Biochemist: The target is the large ribosomal subunit protein uL24 from Bacteria, possibly just one domain of it, and the binder is an 87-residue minibinder. Residues are numbered sequentially along each chain.

Target sequence: MAARIRRDDTVEVNTGKDRGKRAQVRQVLPREDRVVLHGLNIVKKHRRQQSPTEPSGIIEVEAPLHLSNVAVVCPSCTKAVRVGFKRLEDGRKVRVCRGCGEAID

Starting design: DHYIRLSLKEIRIMVRAYRSMAEEQIRNRDKVSIDDVKETEEQIKAFSEIAEDFRHIDPELIERLLKELEELREMLRKLIKELEKNQ

A model of the two together, with the target as the first chain:
């Protein structure tokens, strides 16, 4: 299956508390239909002090987000768009912006 | 403000995410930023602390997942040393 979203793409989140925010893709998880974004979808945990050497604090990690919750931002038109594909003369498929028609990549 | 509720399923997914990231960085060592590798190693450390809180739910599973996370951190630390030598 051709990849709709790739690492280092800019995407816009379309649901939840991060709706409307944009971030670069850190990692794609194809088997899980998920992506990890730089700085969005943060899991926070307050860790209580458990010993003198383990002080209290906030633990933050970037959790995977389902692919249906993000849209690629086209670098040409700068809008969150649906991605199409077209086949080049040499047989390769490239992503195209369904909004403006330009290739994404 | 958003708090994602974690289950054992979500913990397994996040461990797979970290393995995928580590393997990709190792595969692309000639292109990867040392800062990105350091950041991934730190994220795995932070997530290990989160996963520890779930040990009471399934101790054998969590122990296996924590061992996998530590192995990934060791792989990344070796990569960091390689990248520092080549600076």
């Amino acid at each position: 299956m051709a990849a709709r979203i790739r690492r280092d793409d800019t995407v816009e989140v379309n649901t939840g508390k991060d709706r409307g925010k944009r971030a670069q893709v850190r990692q794609v998880l194809p088997r899980e239909d998920r992506v990890v974004l730089h700085g969005l979808n943060i899991v926070k945990k307050h860790r209580r002090q458990q010993s003198p050497t383990e002080p209290s604090g906030i633990i933050e990690v970037e959790a995977p987000l389902h692919l249906s919750n993000v849209a690629v931002v086209c670098p040409s038109c700068t809008k969150a768009v649906r991605v199409g594909f077209k086949r080049l003369e040499d047989g390769r498929k490239v992503r195209v912006c369904r909004g403006c028609g330009e290739a994404i990549d | 403000d958003h708090y994602i509720r974690l289950s054992l399923k979500e913990i397994r997914i996040m461990v797979r995410a970290y393995r995928s990231m580590a393997e990709e960085q190792i595969r692309n060592r000639d292109k990867v930023s040392i800062d990105d590798v350091k950041e991934t190693e730190e994220q795995i450390k932070a997530f290990s602390e989160i996963a520890e809180d779930f040990r009471h739910i399934d101790p054998e599973l969590i122990e296996r997942l924590l061992k996998e996370l530590e192995e990934l951190r060791e792989m990344l630390r070796k990569l960091i040393k390689e990248l520092e030598k080549n600076q």

How does this design sit on the target?

Structural biologist: Every structure and every ranking we discuss is computed; nothing here has been measured. In the model, the binder lays an N-terminal loop and two helices against the target. The loop residue I4 rests on the target's N41 and V43. On helix 1, I13 and M14 cover a patch around the target's R34, V61, A63 and P64, while R16 forms a salt bridge with the target's E32. On helix 2, F47 and I50 meet the target's I59 and V61, and D53 pairs with the target's K45. This is the first lead.

Biochemist: Take I13F, on helix 1. How does it fare?

Structural biologist: I13F underperforms the current lead in silico, so I13 stays. The isoleucine rests against the target's E32, R34 and P64. With phenylalanine the model no longer places the binder confidently, so there are no new contacts to interpret. The larger aromatic ring may simply be too bulky here.

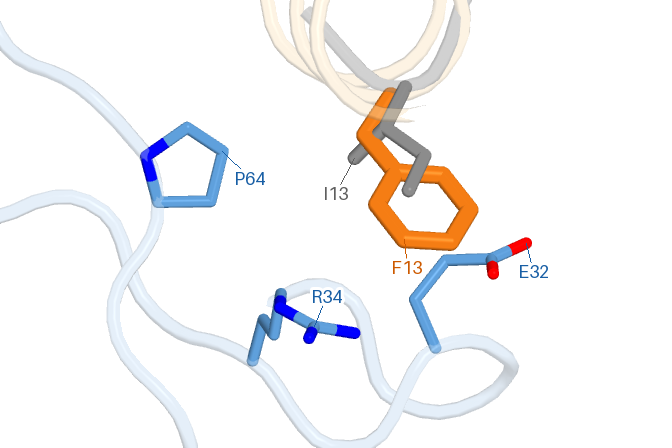
Close-up of I13F, with the old side chain gray, the new one orange and the target's E32, R34 and P64 blue. The close-ups each come from a single predicted structure, whose polar contacts are dashed; some don't hold up in repeat predictions, and the text doesn't count them.

Biochemist: And H2Y, in the N-terminal loop?

Structural biologist: H2Y performs on a par with the current lead in silico and is not carried forward. The histidine only grazes the target's K17, and the tyrosine only grazes the target's K44. Trading one marginal contact for another plausibly leaves little to gain or lose.

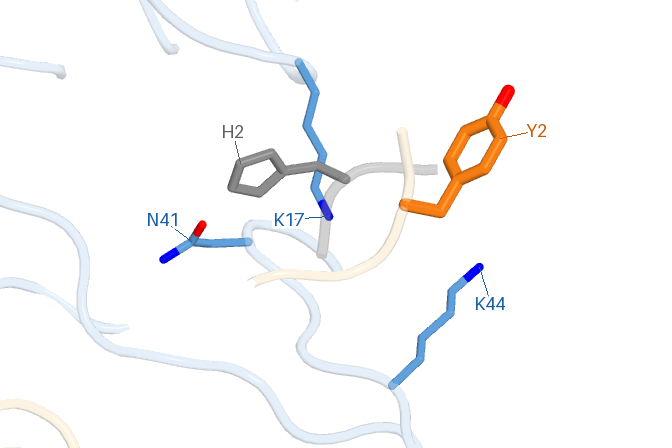
Close-up of H2Y, showing the target's K17, N41 and K44.

Biochemist: What about E39R, on helix 2, which reverses the charge?

Structural biologist: E39R outperforms the current lead in silico and becomes the new lead. The glutamate forms a salt bridge with the target's R26 but also lies close to the target's E62, another negative charge. The arginine has no lasting contact of its own, yet the binder's T40 and Q43 both gain hydrogen bonds to the target's R26. Relief of the repulsion from E62 is a likely contributor.

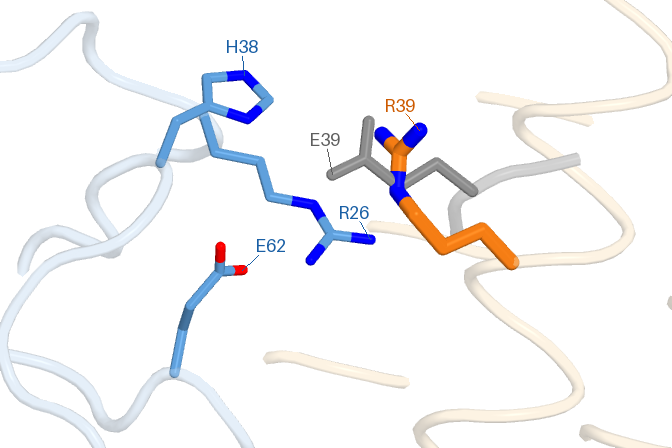
Close-up of E39R, showing the target's R26, H38 and E62.

Biochemist: Consider L6Y, back in the loop.

Structural biologist: L6Y underperforms in silico, and the lead keeps L6. Both side chains rest on the target's V43, and the variant even gains a salt bridge between the binder's K45 and the target's E54. The contacts therefore don't explain the drop. Tyrosine's polar hydroxyl may suit this greasy neighbor less well than leucine does, but that is a guess.

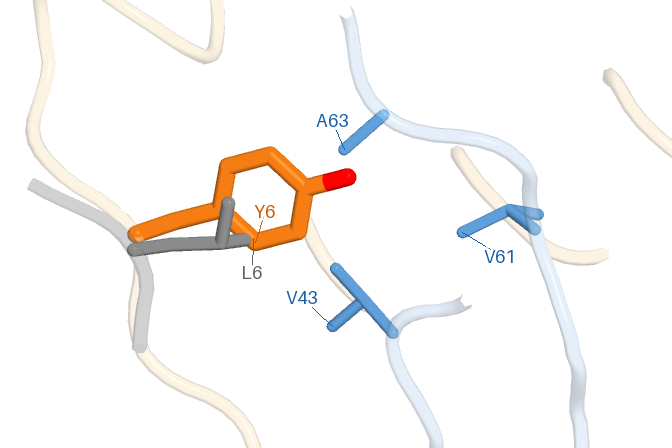
Close-up of L6Y, showing the target's V43, V61 and A63.

Biochemist: How does K9Q on helix 1 do, with its positive charge removed?

Structural biologist: K9Q is level with the current lead in silico, and K9 is retained. Neither lysine nor glutamine keeps a lasting contact with the target, so the charge at this position probably matters little to the predicted interface.

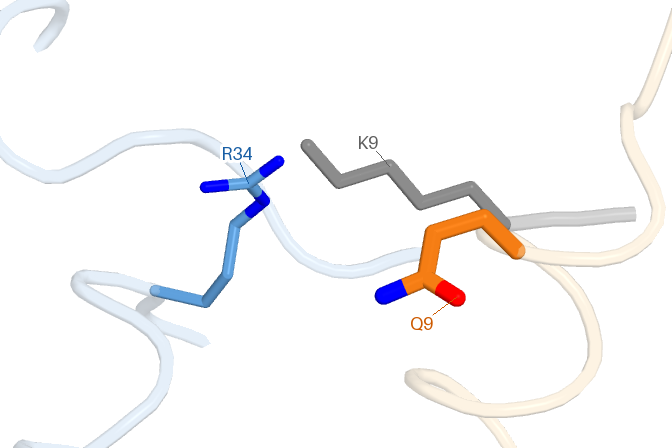
Close-up of K9Q, showing the target's R34.

Biochemist: Then D36E, near the start of helix 2. The charge is the same, but the side chain is one carbon longer.

Structural biologist: D36E outperforms the current lead in silico, so E36 is carried forward. The aspartate makes no lasting contact, whereas the glutamate forms a salt bridge with the target's R26. The binder's R39 also gains one with the target's E62. The extra length probably helps the acid reach R26.

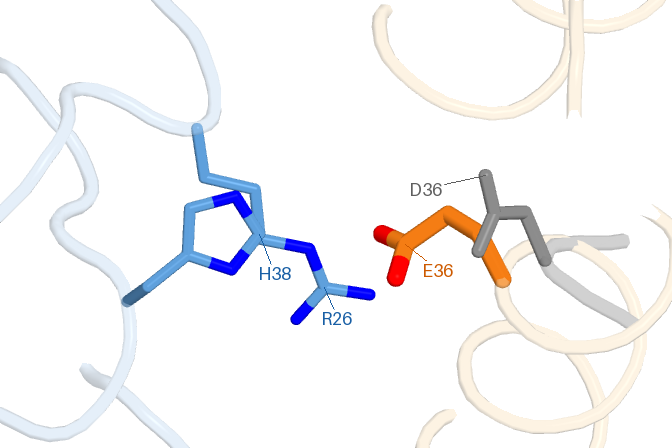
Close-up of D36E, showing the target's R26 and H38.

Biochemist: M14I, on helix 1?

Structural biologist: M14I keeps pace with the current lead in silico but does not replace it. Methionine touches the target's V61, A63 and P64; isoleucine keeps only P64. The narrower contact brings no clear predicted penalty, perhaps because the side chain is still hydrophobic.

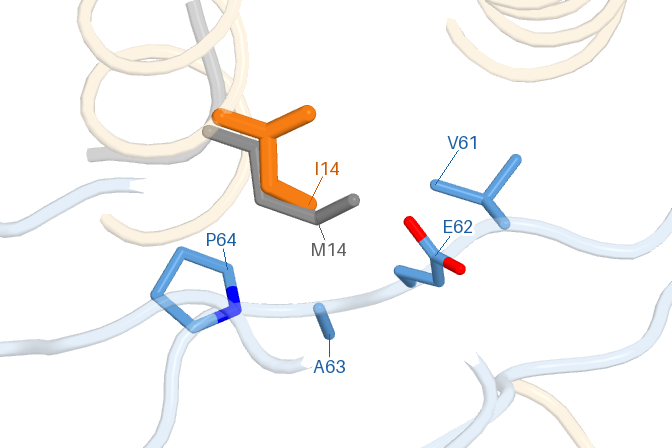
Close-up of M14I, showing the target's V61, E62, A63 and P64.

Biochemist: And M14F, at the same position?

Structural biologist: M14F outperforms the current lead in silico, and F14 is carried forward. The phenylalanine covers the same three target residues as methionine: V61, A63 and P64. Elsewhere, the binder's D53 gains contact with the target's K45, while the binder's A46 loses the target's I59. A flat aromatic ring may fill this hydrophobic patch better, though the contact list alone doesn't show it.

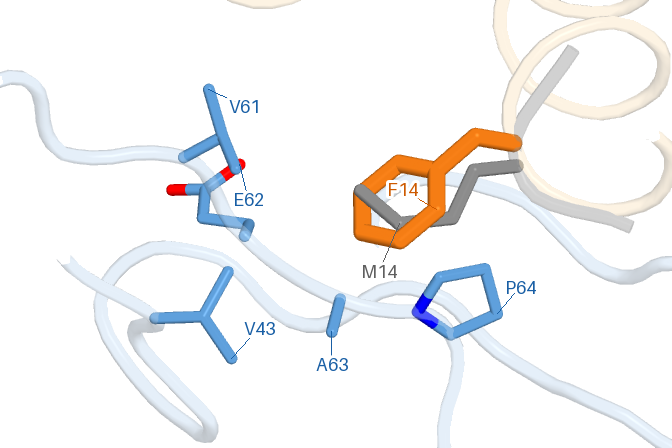
Close-up of M14F, showing the target's V43, V61, E62, A63 and P64.

Biochemist: Now three substitutions together: R5N in the loop, E24Q on helix 1 and K31R in the loop between the helices.

Structural biologist: R5N+E24Q+K31R ranks alongside the current lead in silico, and none of the three is kept. Positions 5 and 31 have no lasting target contact before or after. At position 24, glutamate both touches the target's R7 and forms a salt bridge with it; the uncharged glutamine keeps only the touch. The binder's D53 also loses the target's K45. As a group, these changes cost little in the prediction, but their separate effects can't be told apart.

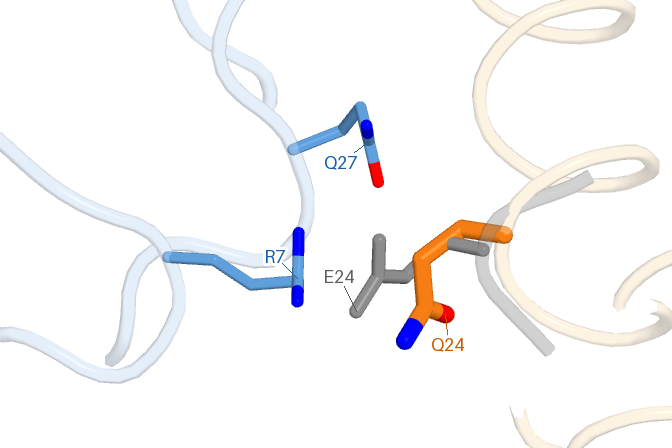
Close-up of E24Q, showing the target's R7 and Q27.

Biochemist: What of I13L, on helix 1?

Structural biologist: I13L comes out even with the current lead in silico, and I13 remains. Isoleucine touches the target's R34 and P64, and leucine adds E32. The binder's F14 also gains the target's V43, but the binder's E10 gives up its salt bridge with the target's R34. Leucine is similar to isoleucine in size and greasiness, which fits the small effect.

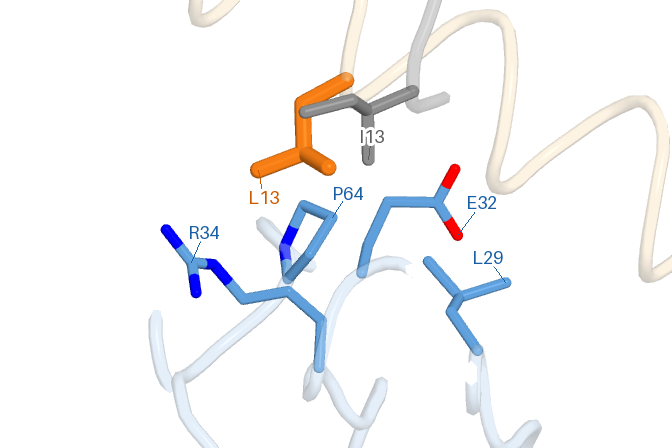
Close-up of I13L, showing the target's L29, E32, R34 and P64.

Biochemist: R39L, on helix 2?

Structural biologist: R39L underperforms the current lead by a wide margin in silico, and R39 stays. The arginine forms a salt bridge with the target's E62 and a hydrogen bond to the target's H38, despite lying near the target's R26, a like charge. With leucine, the model finds no placement it trusts. Leucine can't supply either polar interaction, which probably matters here.

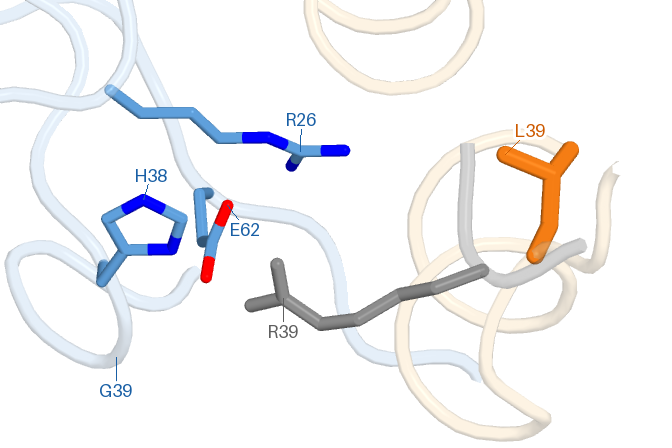
The R39L variant laid onto the earlier design's pose, showing the target's R26, H38, G39 and E62.

Biochemist: Another set on helix 1: I13E+F14I+E24Q.

Structural biologist: I13E+F14I+E24Q falls far short of the current lead in silico and is dropped. In the lead, I13 touches the target's R34 and P64, F14 covers the target's V61, A63 and P64, and E24 pairs with the target's R7. The variant has no reliable placement, so none of these contacts can be compared. Putting a charge at position 13, in place of a greasy side chain, is a plausible problem, but the set doesn't isolate it.

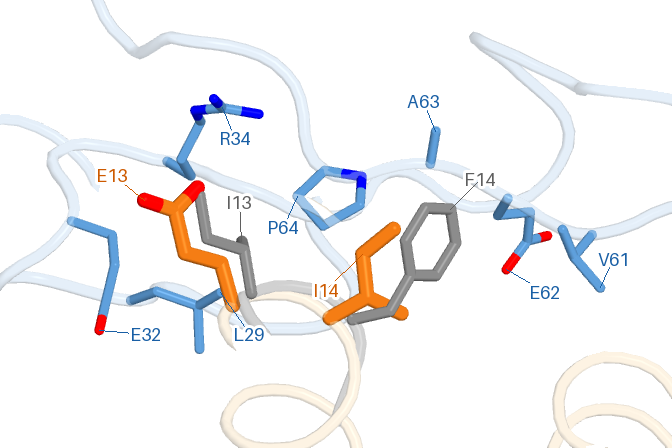
The F14I and I13E changes laid onto the earlier design's pose, showing the target's L29, E32, R34, V61, E62, A63 and P64.

Biochemist: F14L on its own?

Structural biologist: F14L underperforms heavily in silico, and F14 is kept. Phenylalanine covers the target's V61, A63 and P64, while leucine keeps only P64. The binder's L6 gains the target's V43, but the binder's D53 loses the target's K45. Leucine is hydrophobic too, so the missing aromatic ring is a reasonable suspect.

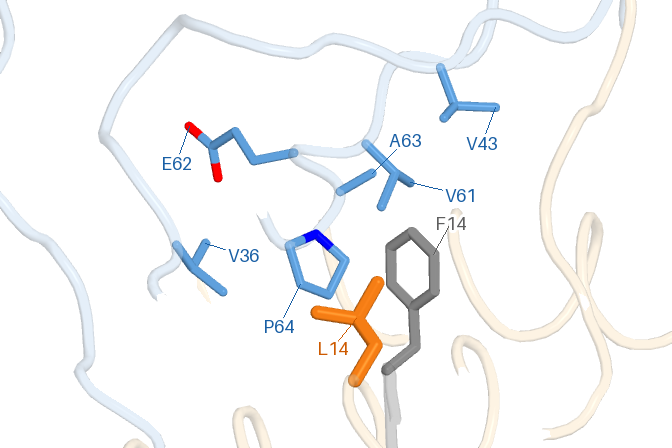
Close-up of F14L, showing the target's V36, V43, V61, E62, A63 and P64.

Biochemist: F54Y, on helix 2, adds a hydroxyl. What happens?

Structural biologist: F54Y is neck and neck with the current lead in silico, and F54 stays for now. Neither side chain has a lasting contact with the target. Two contacts disappear elsewhere: the binder's E10 with the target's R34, and the binder's D53 with the target's K45. The ranking barely registers those losses.

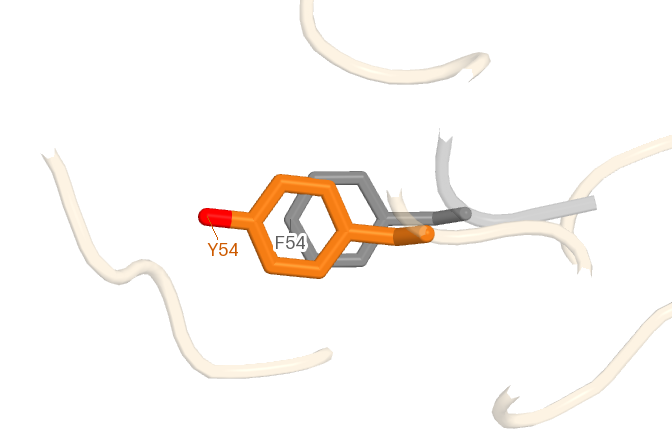
Close-up of F54Y, with no target residue close enough to be drawn.

Biochemist: And E24Q+I50W+F54Y, one substitution on helix 1 and two on helix 2?

Structural biologist: E24Q+I50W+F54Y outperforms the current lead in silico, and all three are carried forward. I50 touches the target's K45, I59 and V61; W50 keeps those and adds V43 and K44. Q24 still touches the target's R7 but loses the salt bridge, and Y54 makes no lasting contact. The binder's Q43 gains a hydrogen bond to the target's E62, and D53 gains a salt bridge with the target's R48. Against that, E10 loses the target's R34 and E49 loses the target's I59. The broad tryptophan is the likeliest source of the gain, since F54Y alone made no difference, but I50W was never tried alone.

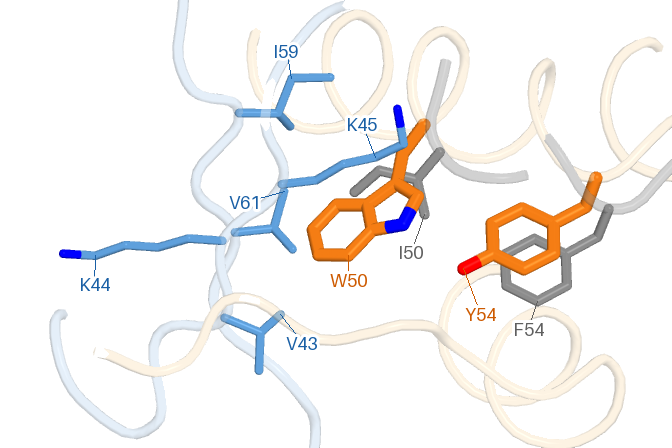
Close-up of I50W and F54Y, showing the target's V43, K44, K45, I59 and V61.

Biochemist: F14Q, which puts a polar side chain on helix 1?

Structural biologist: F14Q trails the current lead by a large margin in silico, and F14 stays. Glutamine keeps the target's V61 and hydrogen-bonds to the backbone of the target's E62, but it loses A63 and P64. The whole binder shifts, and W50 gives up the target's V43 and K44. A polar side chain is probably a poor match for this greasy patch.

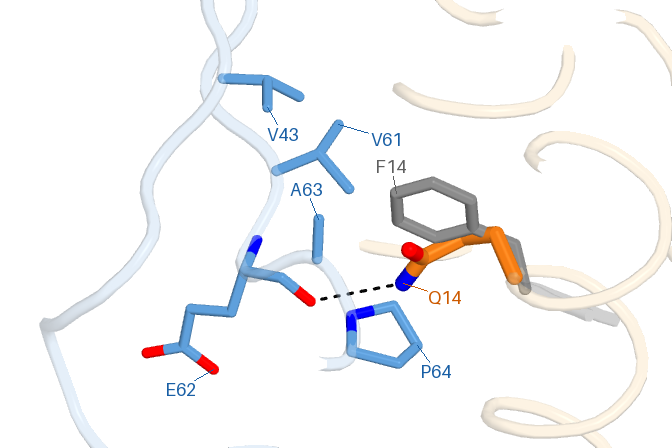
Close-up of F14Q, showing the target's V43, V61, E62, A63 and P64.

Biochemist: Three on helix 2: E36D+R39V+A46W.

Structural biologist: E36D+R39V+A46W underperforms severely in silico, and the lead is unchanged. E36 loses its salt bridge with the target's R26, leaving D36 only grazing R26 and H38. V39 has neither the salt bridge with the target's E62 nor the hydrogen bond to H38. W46 does gain the target's R47 and a firmer hold on I59. Losing charged pairs probably outweighs that, though the set can't say which substitution does the damage.

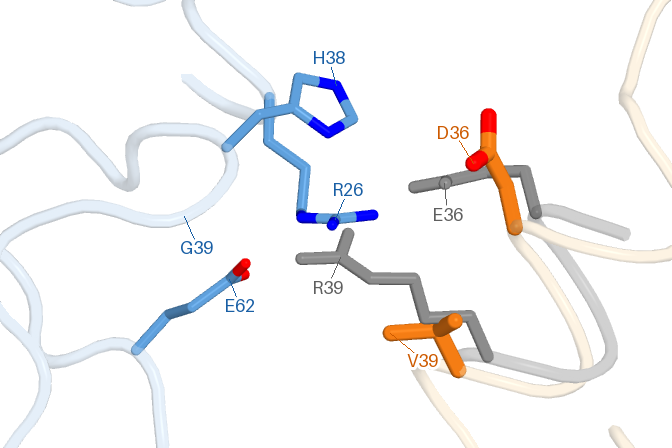
Close-up of R39V and E36D, showing the target's R26, H38, G39 and E62.

Biochemist: F14M, which restores the starting residue on helix 1?

Structural biologist: F14M underperforms by a wide margin in silico, so F14 holds its place. Methionine touches the same target residues, V61, A63 and P64. The visible losses are in the loop, where the binder's D1 loses its salt bridge with the target's K44, and H2 loses K17 and a backbone hydrogen bond with K44. The contacts don't explain why a change on helix 1 should cost so much, but the result again favors an aromatic ring.

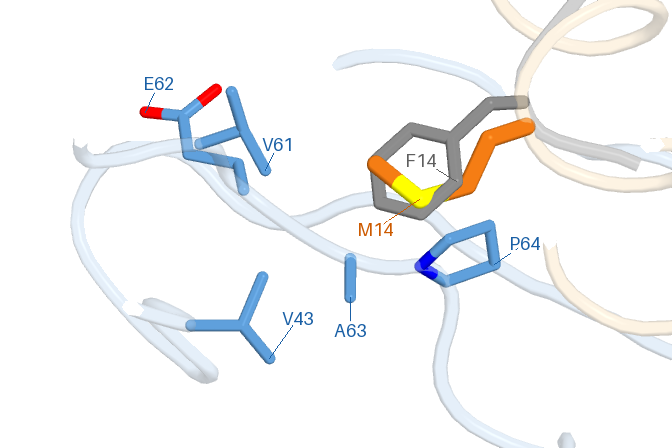
Close-up of F14M, showing the target's V43, V61, E62, A63 and P64.

Biochemist: And R39V by itself, on helix 2?

Structural biologist: R39V does far worse than the current lead in silico, and R39 is retained. As before, the arginine's partners are the target's E62 and H38. With valine there is no trustworthy placement. Valine, like leucine, is uncharged and can't replace those polar interactions, which is the likely reason.

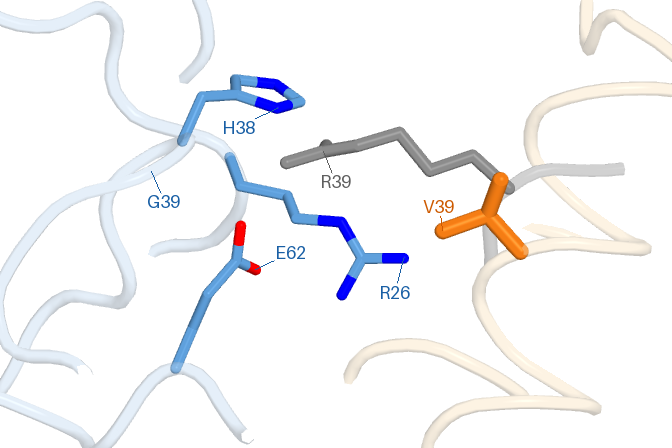
Close-up of R39V, showing the target's R26, H38, G39 and E62.

Biochemist: So which design finishes on top?

Structural biologist: The one carrying M14F, E24Q, D36E, E39R, I50W and F54Y. It outperforms the starting design by a wide margin in silico, and its predicted placement is confident.

Final design: DHYIRLSLKEIRIFVRAYRSMAEQQIRNRDKVSIDEVKRTEEQIKAFSEWAEDYRHIDPELIERLLKELEELREMLRKLIKELEKNQ

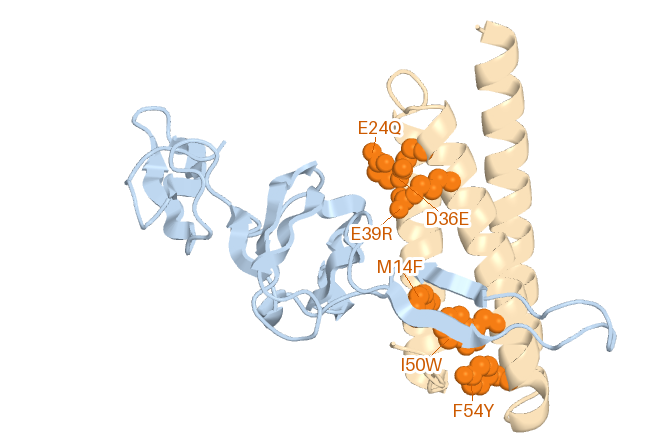
The whole final complex, with the target pale blue, the binder pale orange and the side chains that differ from the start as orange spheres.

Biochemist: What does this target want from a binder, then?

Structural biologist: The predictions favor matching two kinds of surface. The greasy patch at the target's V61, A63 and P64 favors phenylalanine at position 14; leucine, methionine and glutamine all rank far behind it. Beside it, position 13 accepts isoleucine or leucine but not phenylalanine, and glutamate is suspect, having failed only as part of a set. Leucine is preferred to tyrosine at position 6.

The charged surface favors arginine at position 39, facing the target's E62. Glutamate ranks lower there, and leucine and valine far lower. At position 36, glutamate is favored over aspartate because it pairs with the target's R26. Tryptophan at position 50 looks useful across the target's V43 to K45, I59 and V61, but its gain came in company. D53 pairs with the target's K45 and R48, though no substitution tests it.

Positions 2, 9 and 54 tolerate the single changes tried, and glutamine at 24 appears acceptable within sets. The main things to avoid are a polar or non-aromatic side chain at 14 and an uncharged one at 39. Whether any of these designs really binds remains unknown.